The surface this binder covers is a shallow, mixed patch: one face of a helix near the start of the target's chain, rich in aromatic side chains, and beside it a group of loops that offer proline, leucine and exposed backbone. The target is the pyridoxal phosphate homeostasis protein from Erwiniaceae, and the binder is a small helical protein of 82 residues. Both the structures and the binding outcomes described here were computed from modeled complexes, not measured.

Target sequence: MKLIKYNLYNIWNQMTDMAHKCGRNPQEITLLAVSKNHSITAIKEAISAGQYSFGENYVQEGVEKIKILANPLLLWHFIGRVQSNKSRLISEYFDWCHTVSCYRIAHLLNKYRSCDQKPLNVLIQINISYEETKAGILLEDLPALVRDMNHFPRLKLRGLMAIPKEPKNNNSPVMEYQRLKNAFNQLKDDYPDLDTLSLGMSRDINDAIICGSTMVRIGTSIFGKRH

Starting binder sequence: MKEEELSEISPEELKKFSEEFQKSPPFRNIMKAAKRALRNSKGGLNSKYVKKLIKDAEKEAEEDLEEYLAYRVEKLREKKKQ

Here is the predicted structure of the unmutated complex.
């Protein structure tokens, strides 16, 4: 068995076990394979194992992979910082963007999404740690941006994304994740079609699942470290 | 999967693991991807290409059952050593 396939089986098994421990259906949790800095060959190995959803952080690298693979079975998620001058490429080539954090970016993504394409699935990124250097909006600004999303028919708001504070002194991200889950539940009162919480990476996957994540983002635990 | 590895699992375990595969992410992921791609291609120019990709992915999923069984046998061996 190739290493990438074995790693995927281990991660899927971990996700299934943790979901069962929480009384959750494992099928409600999606694995997103973070493929930044990994080769086309590595991605093909993951596809052969049954992985069809990939996350890319860098627009030019991601677009190149999408074009070369040319595989309509795949779903491509942009999970990096959206630069205004790259928003056209993101909107044209990706299926999801996790990192909407202001009206201007949403407007550009909507502008460049062709009416011949399905709407771009988007998540609003939340700066849940309140760190000034982190991307995303604060929770108090979320209601206004969600209302603004109604102006963008070529976008489909699916939910929220966050990256927790880097764990120093063994801090758990559970409180940050719980605050996000609570805000998500409140939004669903007015927006019942919201269905996605993009929370959790390799080091906090179990905490993210406990706190209601519907999508976890895993890179090196699948592909190994690059050389 | 080698014949010797298959002989290390009972017929009941083989049936259980095969049923687990049908519910597993590798199998379910291909089924979801296939349904989505077919919906998108019904109005598209590439329906023959999409059908070929799905057929190739289905063949790969059948081979994955043997690899899944080998993975499950290895996990049983690891538990028995604990």
């Amino acid at each position: 068995m190739k290493l990438i396939k074995y790693n995927l089986y281990n991660i899927w098994n971990q996700m299934t076990d943790m979901a069962h421990k929480c009384g959750r259906n494992p099928q409600e949790i999606t694995l997103l394979a973070v493929s930044k800095n990994h080769s086309i060959t590595a991605i093909k190995e993951a596809i052969s194992a049954g992985q069809y959803s990939f996350g890319e952080n860098y627009v030019q690298e991601g677009v190149e992979k999408i074009k070369i693979l040319a595989n309509p079975l795949l779903l491509w998620h942009f999970i990096g910082r959206v630069q205004s001058n790259k928003s056209r490429l993101i909107s044209e080539y990706f299926d999801w963007c996790h990192t909407v954090s202001c009206y201007r970016i949403a407007h550009l993504l909507n502008k460049y999404r062709s009416c011949d394409q399905k709407p771009l699935n988007v998540l609003i990124q939340i700066n849940i740690s309140y760190e000034e250097t982190k991307a995303g909006i604060l929770l108090e600004d979320l209601p206004a941006l969600v209302r603004d999303m109604n102006h963008f028919p070529r976008l489909k708001l699916r939910g929220l994304m966050a990256i927790p504070k880097e764990p120093k002194n063994n801090n758990s991200p559970v409180m940050e994740y719980q605050r996000l889950k609570n805000a998500f539940n409140q939004l669903k009162d007015d927006y019942p079609d919201l269905d996605t919480l993009s929370l959790g990476m390799s080091r906090d996957i179990n905490d993210a699942i406990i706190c209601g994540s519907t999508m976890v983002r895993i890179g090196t635990s699948i592909f190994g470290k690059r050389h | 999967m080698k014949e010797e590895e298959l002989s290390e699992i009972s017929p009941e375990e083989l049936k259980k693991f095969s049923e687990e595969f049908q519910k597993s992410p590798p199998f379910r992921n291909i089924m979801k991807a296939a349904k989505r791609a077919l919906r998108n291609s019904k109005g598209g120019l590439n329906s023959k290409y999409v059908k070929k990709l799905i057929k190739d992915a289905e063949k790969e999923a059948e081979e994955d059952l043997e690899e899944y069984l080998a993975y499950r046998v290895e996990k049983l061996r690891e538990k028995k050593k604990q």

Two binder helices made the contacts in the starting model. On helix 3, Pro25 and Pro26 rested on the target's Trp12, Arg28 reached target Gln27, and Asn29 hydrogen-bonded to the backbone of target Gly50. Further along, Ile30 and Ala33 lay against target Tyr52, while the Arg36 side chain held the backbone of target Leu73. On helix 4, Tyr49, Val50 and Leu53 covered target Pro72. Glu60 sat on target Ser48, Asp64 and Glu67 both paired with target Lys5, and Tyr71 settled among target Tyr6, Tyr9 and Asn10.

The first round combined P26W/R36S, which is expected to hurt binding severely. Pro26 had packed on target Trp12, and Arg36 had hydrogen-bonded to the backbone of target Leu73 while also covering target Leu75. With both replaced, the model found no reliable placement for either new side chain. Serine is too short to reach as far as arginine, which may be part of the reason, but the pair can't be separated. The starting design remained the running best.

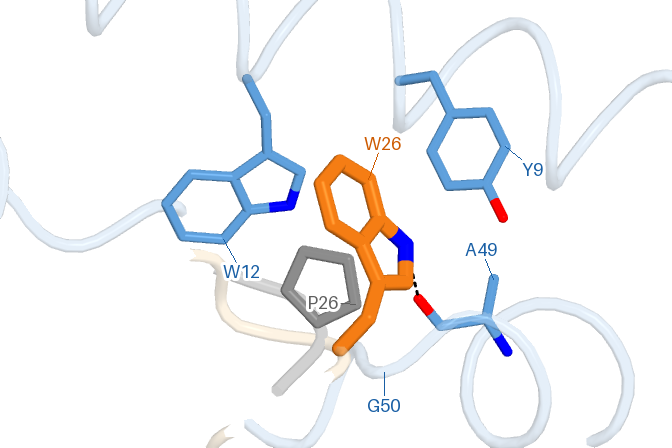
Close-up of P26W, with the old side chain in gray, the new one in orange and target residues Tyr9, Trp12, Ala49 and Gly50 in blue. Dashes in these pictures mark polar contacts in a single prediction; the description keeps to bonds found in a majority of the models.

Next came E60W, a single change on helix 4, and it is expected to hurt. Glu60 had rested on target Ser48; the tryptophan turned up against target Tyr52 instead. Contacts also disappeared elsewhere, including the binder's Tyr49 hydrogen bond to the backbone of target Ala70 and Val50's packing on target Pro72. A likely reason is bulk: tryptophan is much larger than glutamate, and the neighboring contacts may have shifted to accommodate it. The change was dropped.

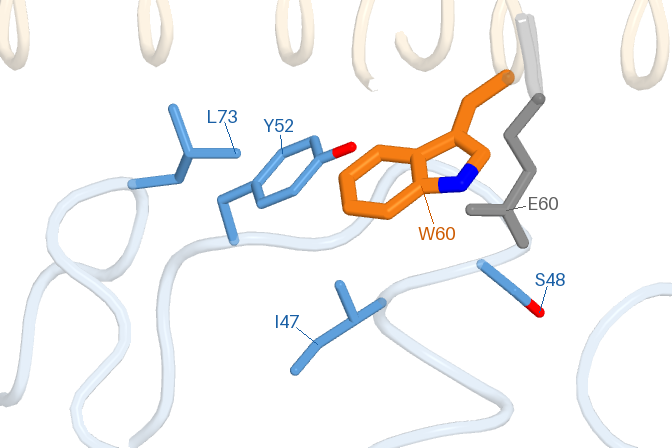
Close-up of E60W with target residues Ile47, Ser48, Tyr52 and Leu73.

The following round made K32W on helix 3, and the prediction was a large loss. Lys32 had sat at the edge of the interface, only grazing target Gln27. Once it became tryptophan, the complex could no longer be modeled with confidence. Lysine is charged and flexible, tryptophan broad and greasy, so the swap probably suited this polar margin poorly. The starting design was still the one to beat.

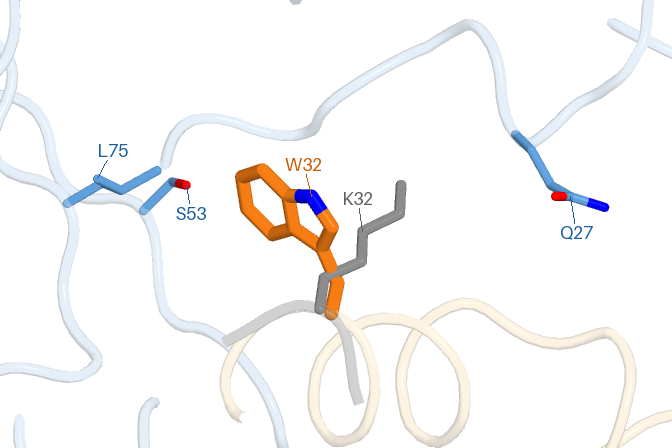
Close-up of K32W with target residues Gln27, Ser53 and Leu75.

K32R revisited the same position, and it is expected to make essentially no difference. The arginine formed no lasting contact with the target, and the lysine before it had offered little more than a brush against target Gln27. Both side chains are long and positively charged, which would explain why one could stand in for the other. With nothing gained, the running best was left unchanged.

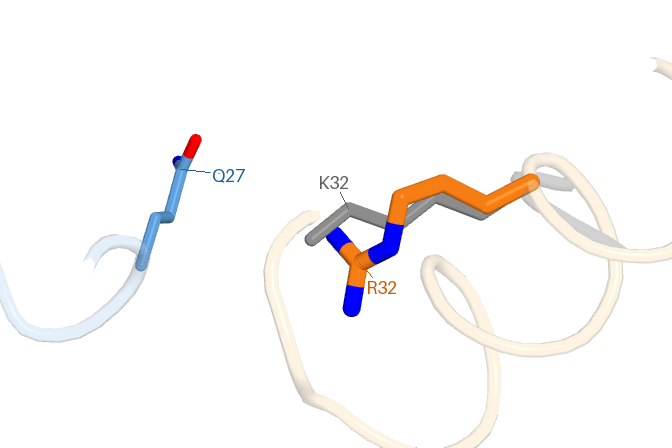
Close-up of K32R with target residue Gln27.

In the next round, E67D shortened an acidic side chain on helix 4, and it is expected to help. Glu67 had formed a salt bridge with target Lys5. Asp67 kept that salt bridge and also packed against target Met1. The likely advantage is that aspartate holds the same negative charge on a shorter side chain. Elsewhere, the binder's Ala37 gained contact with target Leu73, though Arg39 now lay near the like-charged target Lys118. E67D was carried forward.

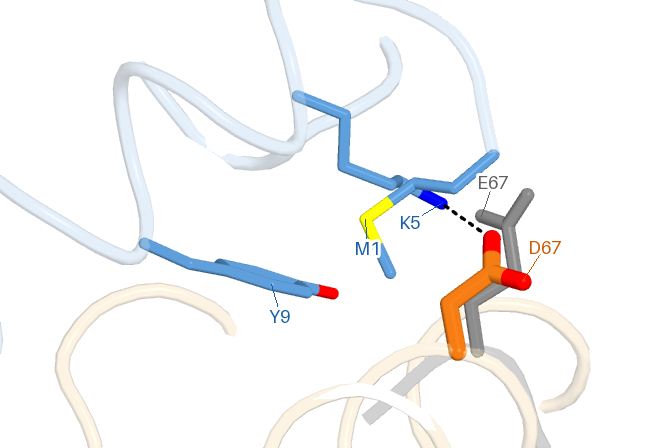
Close-up of E67D with target residues Met1, Lys5 and Tyr9.

A33Q/D67Q was then made on that design, and it is expected to hurt badly. Ala33 had nestled against target Tyr52 and Leu73, and Asp67 had been paired with target Lys5. Neither glutamine could be placed with confidence. Glutamine carries no charge, so the salt bridge to Lys5 could not survive, which may account for some of the damage. The larger polar side chain at 33 changed at the same time, however, so the blame can't be divided. The running best kept Ala33 and Asp67.

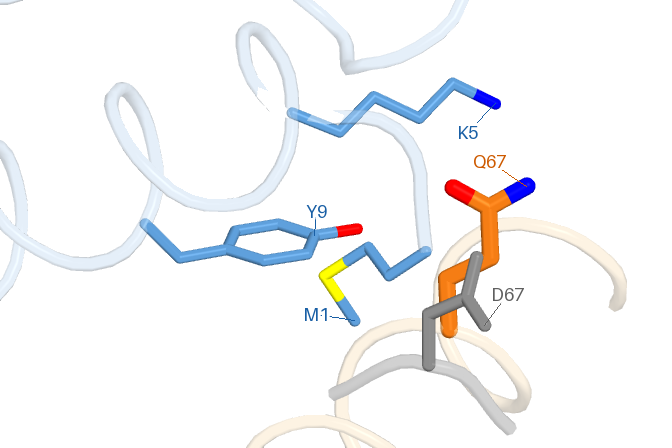
Close-up of D67Q with target residues Met1, Lys5 and Tyr9.

D67M/Y71L came next, again with a severe predicted loss. Asp67 still had its salt bridge to target Lys5, and Tyr71 had packed among target Tyr6, Tyr9, Asn10 and Asn13 with a hydrogen bond to Asn10. Neither replacement settled into a dependable position. Methionine can't form a salt bridge and leucine has no hydroxyl group, so the pair gave up polar bonds on both sides. Which loss mattered more is unknown, and both changes were discarded.

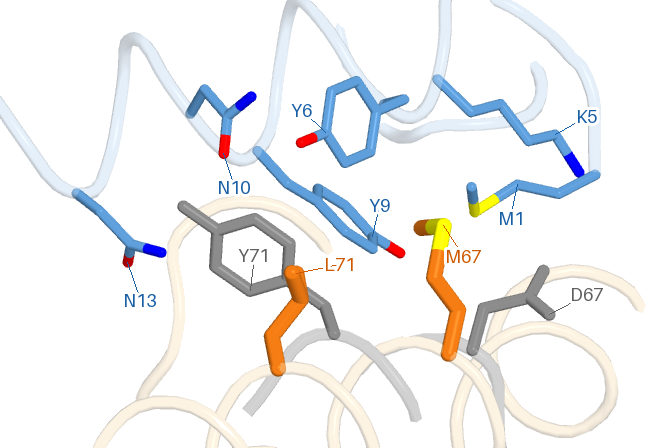
Close-up of Y71L and D67M with target residues Met1, Lys5, Tyr6, Tyr9, Asn10 and Asn13.

The next round joined N40R on helix 3 with D64N on helix 4, and the pair is expected to help. Asn40 had contacted target Lys118; Arg40 instead formed a salt bridge with target Asp95 and hydrogen bonds to the backbone of target Pro72 and Leu74. Asp64 had a salt bridge with target Lys5. Asn64 replaced it with a hydrogen bond to Lys5, and added one to the backbone of target Ser48 and another from its own backbone to target Tyr9. Some packing on Pro72 and Leu73 was lost, but the new polar bonds plausibly outweighed it. Neither change can be credited alone. Both were kept.

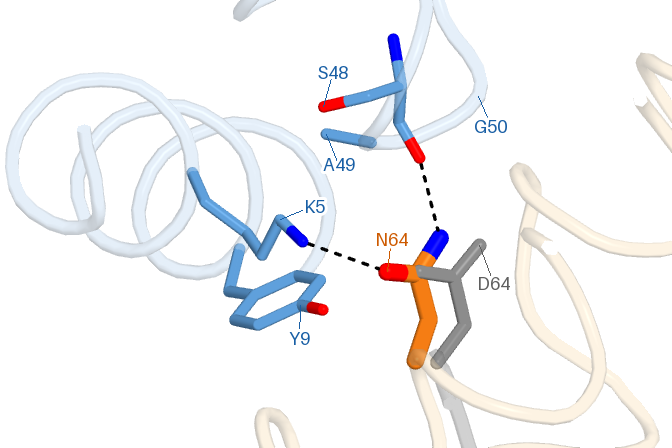
Close-up of D64N with target residues Lys5, Tyr9, Ser48, Ala49 and Gly50.

Y49L/N64D followed, the second change restoring the original aspartate, and together they are expected to hurt. Tyr49 had been touching target Ala70 and Pro72 only lightly, and Leu49 held no stable contact at all. Asp64 regained its salt bridge with target Lys5 but gave up the hydrogen bond to the backbone of target Ser48. That missing bond may have contributed, though the change at 49 clouds the reading. The running best retained Tyr49 and Asn64.

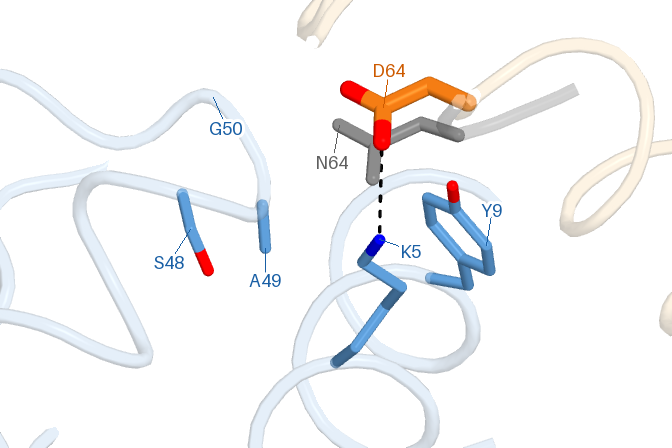
Close-up of N64D with target residues Lys5, Tyr9, Ser48, Ala49 and Gly50.

A33D tested position 33 by itself, and it is expected to hurt severely. Ala33 had packed on both target Tyr52 and Leu73; Asp33 kept only the contact with Leu73. The binder's Ala37 also lost its hold on Leu73, and Arg40 lost its bond to the backbone of Leu74. Placing a negative charge against a leucine and an aromatic ring is a probable cause. Alanine stayed.

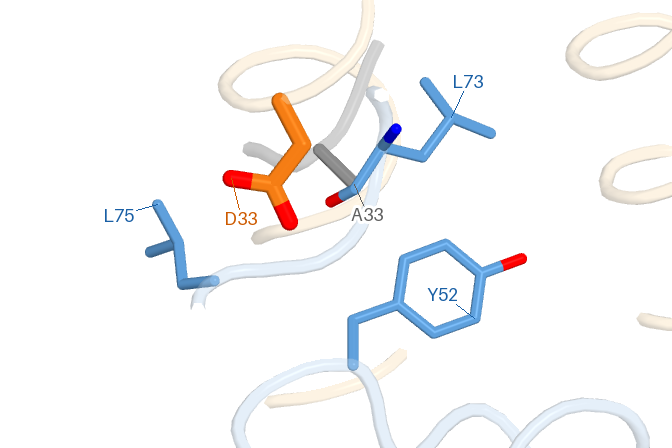
Close-up of A33D with target residues Tyr52, Leu73 and Leu75.

The next round paired P26R/R28Y on helix 3, and the combination is expected to hurt. The contacts don't show why. Arg26 packed on target Tyr9 as well as Trp12, where Pro26 had touched Trp12 alone, and Tyr28 still covered target Gln27 as Arg28 had. Helix 4 even gained contacts with target Met1 and Tyr6. More contacts evidently did not mean a better prediction, and the running best was unchanged.

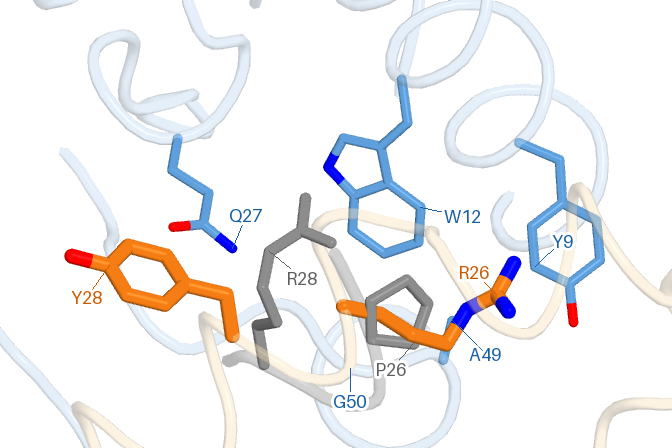
Close-up of P26R and R28Y with target residues Tyr9, Trp12, Gln27, Ala49 and Gly50.

L53A/E60Q altered two positions on helix 4, and the pair is expected to help. Ala53 still packed on target Pro72 as Leu53 had, and Gln60 still sat on target Ser48 as Glu60 had. On helix 3, Pro26 gained target Tyr9, Arg28 regained its hydrogen bond to target Gln27, and Ile30 reached target Gly50. Arg39 also no longer sat close to target Lys118. The smaller side chain at 53 may have let the helices settle more closely, but the benefit belongs to the pair. Both changes entered the running best.

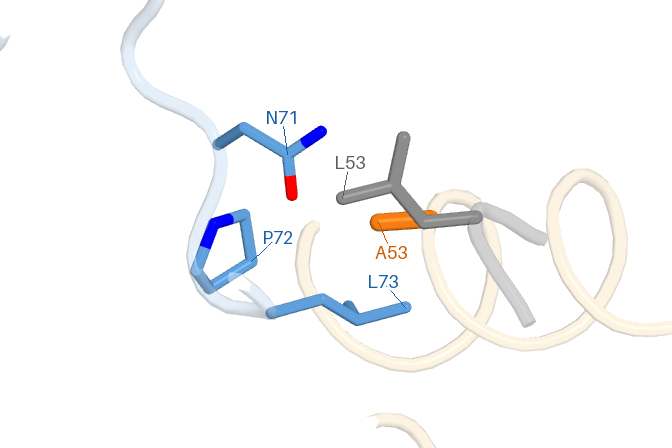
Close-up of L53A with target residues Asn71, Pro72 and Leu73.

Y68V, also on helix 4, is expected to hurt severely. Tyr68 had barely met target Tyr9, whereas Val68 packed on it, so the local contact actually improved. Ile30 lost target Gly50 and Ala37 lost target Leu73, but Arg40 and Ala53 picked up contacts of their own. This mixed picture doesn't explain so large a predicted loss. Tyr68 was retained.

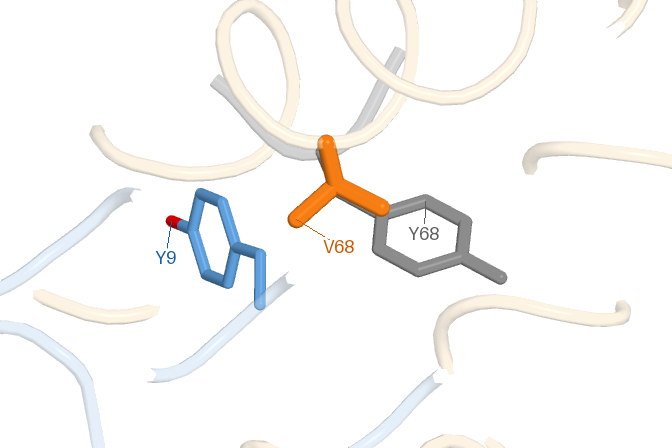
Close-up of Y68V with target residue Tyr9.

R28Q then replaced a charged side chain on helix 3, and it is expected to leave binding about where it was. Arg28 had packed on target Gln27 and hydrogen-bonded to it; Gln28 made no lasting contact. Losing that bond at so little predicted cost suggests it contributed little. The running best kept its arginine.

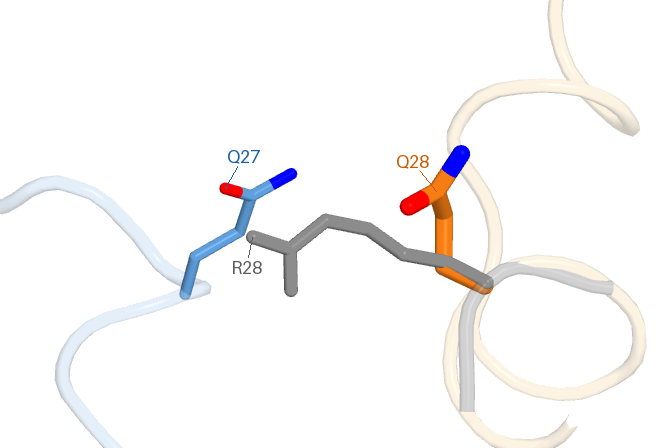
Close-up of R28Q with target residue Gln27.

K23R/A37W came next, and the two together are expected to hurt. Residue 23 grazed target Gln27 both before and after. Trp37 packed on target Pro72 as well as Leu73, where Ala37 had met only Leu73, yet Arg40 lost its salt bridge with target Asp95 and Val50 its contact with Pro72. The large tryptophan may have crowded its neighbors, although the paired change leaves some doubt. Neither was adopted.

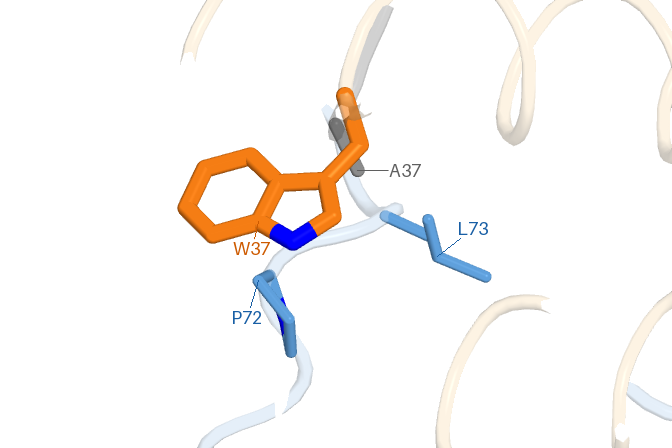
Close-up of A37W with target residues Pro72 and Leu73.

I30F exchanged one hydrophobic side chain for a larger aromatic one, and it is expected to hurt. Ile30 had packed on target Gly50 and Tyr52; Phe30 kept Tyr52 but lost Gly50. Nearby, Pro26 lost target Tyr9 and Arg28 its bond to target Gln27. Phenylalanine's flat, bulkier ring probably fits this spot less well than isoleucine. The change was set aside.

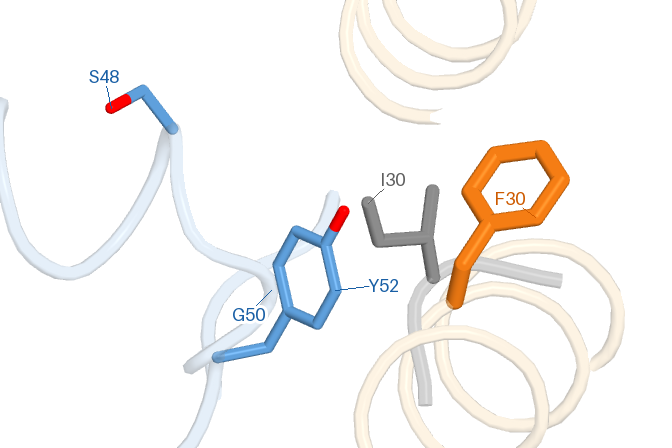
Close-up of I30F with target residues Ser48, Gly50 and Tyr52.

The overall best was therefore the design that emerged from the L53A/E60Q round. It carries N40R, L53A, E60Q, D64N and E67D, and is predicted to bind far better than the start.

Final binder sequence: MKEEELSEISPEELKKFSEEFQKSPPFRNIMKAAKRALRRSKGGLNSKYVKKAIKDAEKQAEENLEDYLAYRVEKLREKKKQ

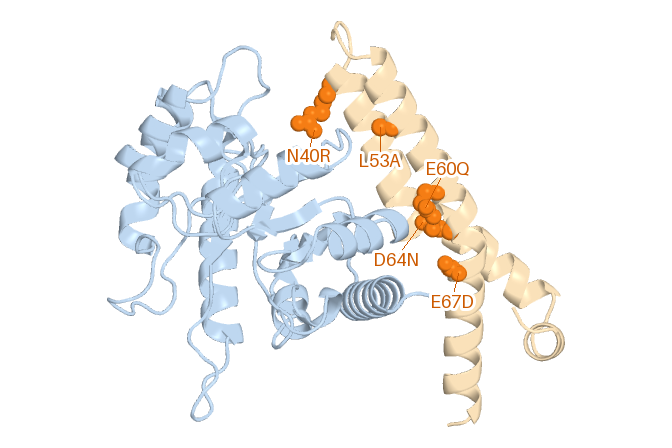
The whole final complex, with the target in pale blue, the binder in pale orange and the side chains that differ from the start shown as orange spheres.

What the predictions favor for this target is a close, small-featured fit with well-placed polar bonds. Along helix 3, position 33 needs a small nonpolar side chain: aspartate alone was severely harmful there, and glutamine appeared in a pair that failed. Position 30 favors isoleucine over phenylalanine against target Gly50 and Tyr52. Alanine at 37 is the safer choice beside target Leu73, since tryptophan did poorly, though alongside another change. Arginine at 40 can pair with target Asp95, but its benefit arrived together with asparagine at 64.

On helix 4, position 67 favors a short acidic side chain facing target Lys5. Aspartate improved on glutamate, and both uncharged replacements came in pairs that failed badly. Asparagine at 64 can bond with Lys5 and the backbone of target Ser48, and restoring aspartate there coincided with a loss. Alanine at 53 and glutamine at 60 did well as a pair. Tyrosine is worth keeping at 68, even though the contacts don't say why. Keeping Pro26, Arg36, Tyr49 and Tyr71 is also prudent, but each was altered only in combination, so its own importance remains open.

The rim is more forgiving. Lysine and arginine were interchangeable at 32, and arginine and glutamine nearly so at 28. The clearest thing to avoid is bulk: tryptophan was unfavorable at 32 and 60 on its own, and at 26 and 37 in pairs. Also best avoided are a negative charge at 33 and the loss of the one at 67. Finally, extra contacts are a poor guide by themselves, because several changes gained them and were still predicted to bind less well.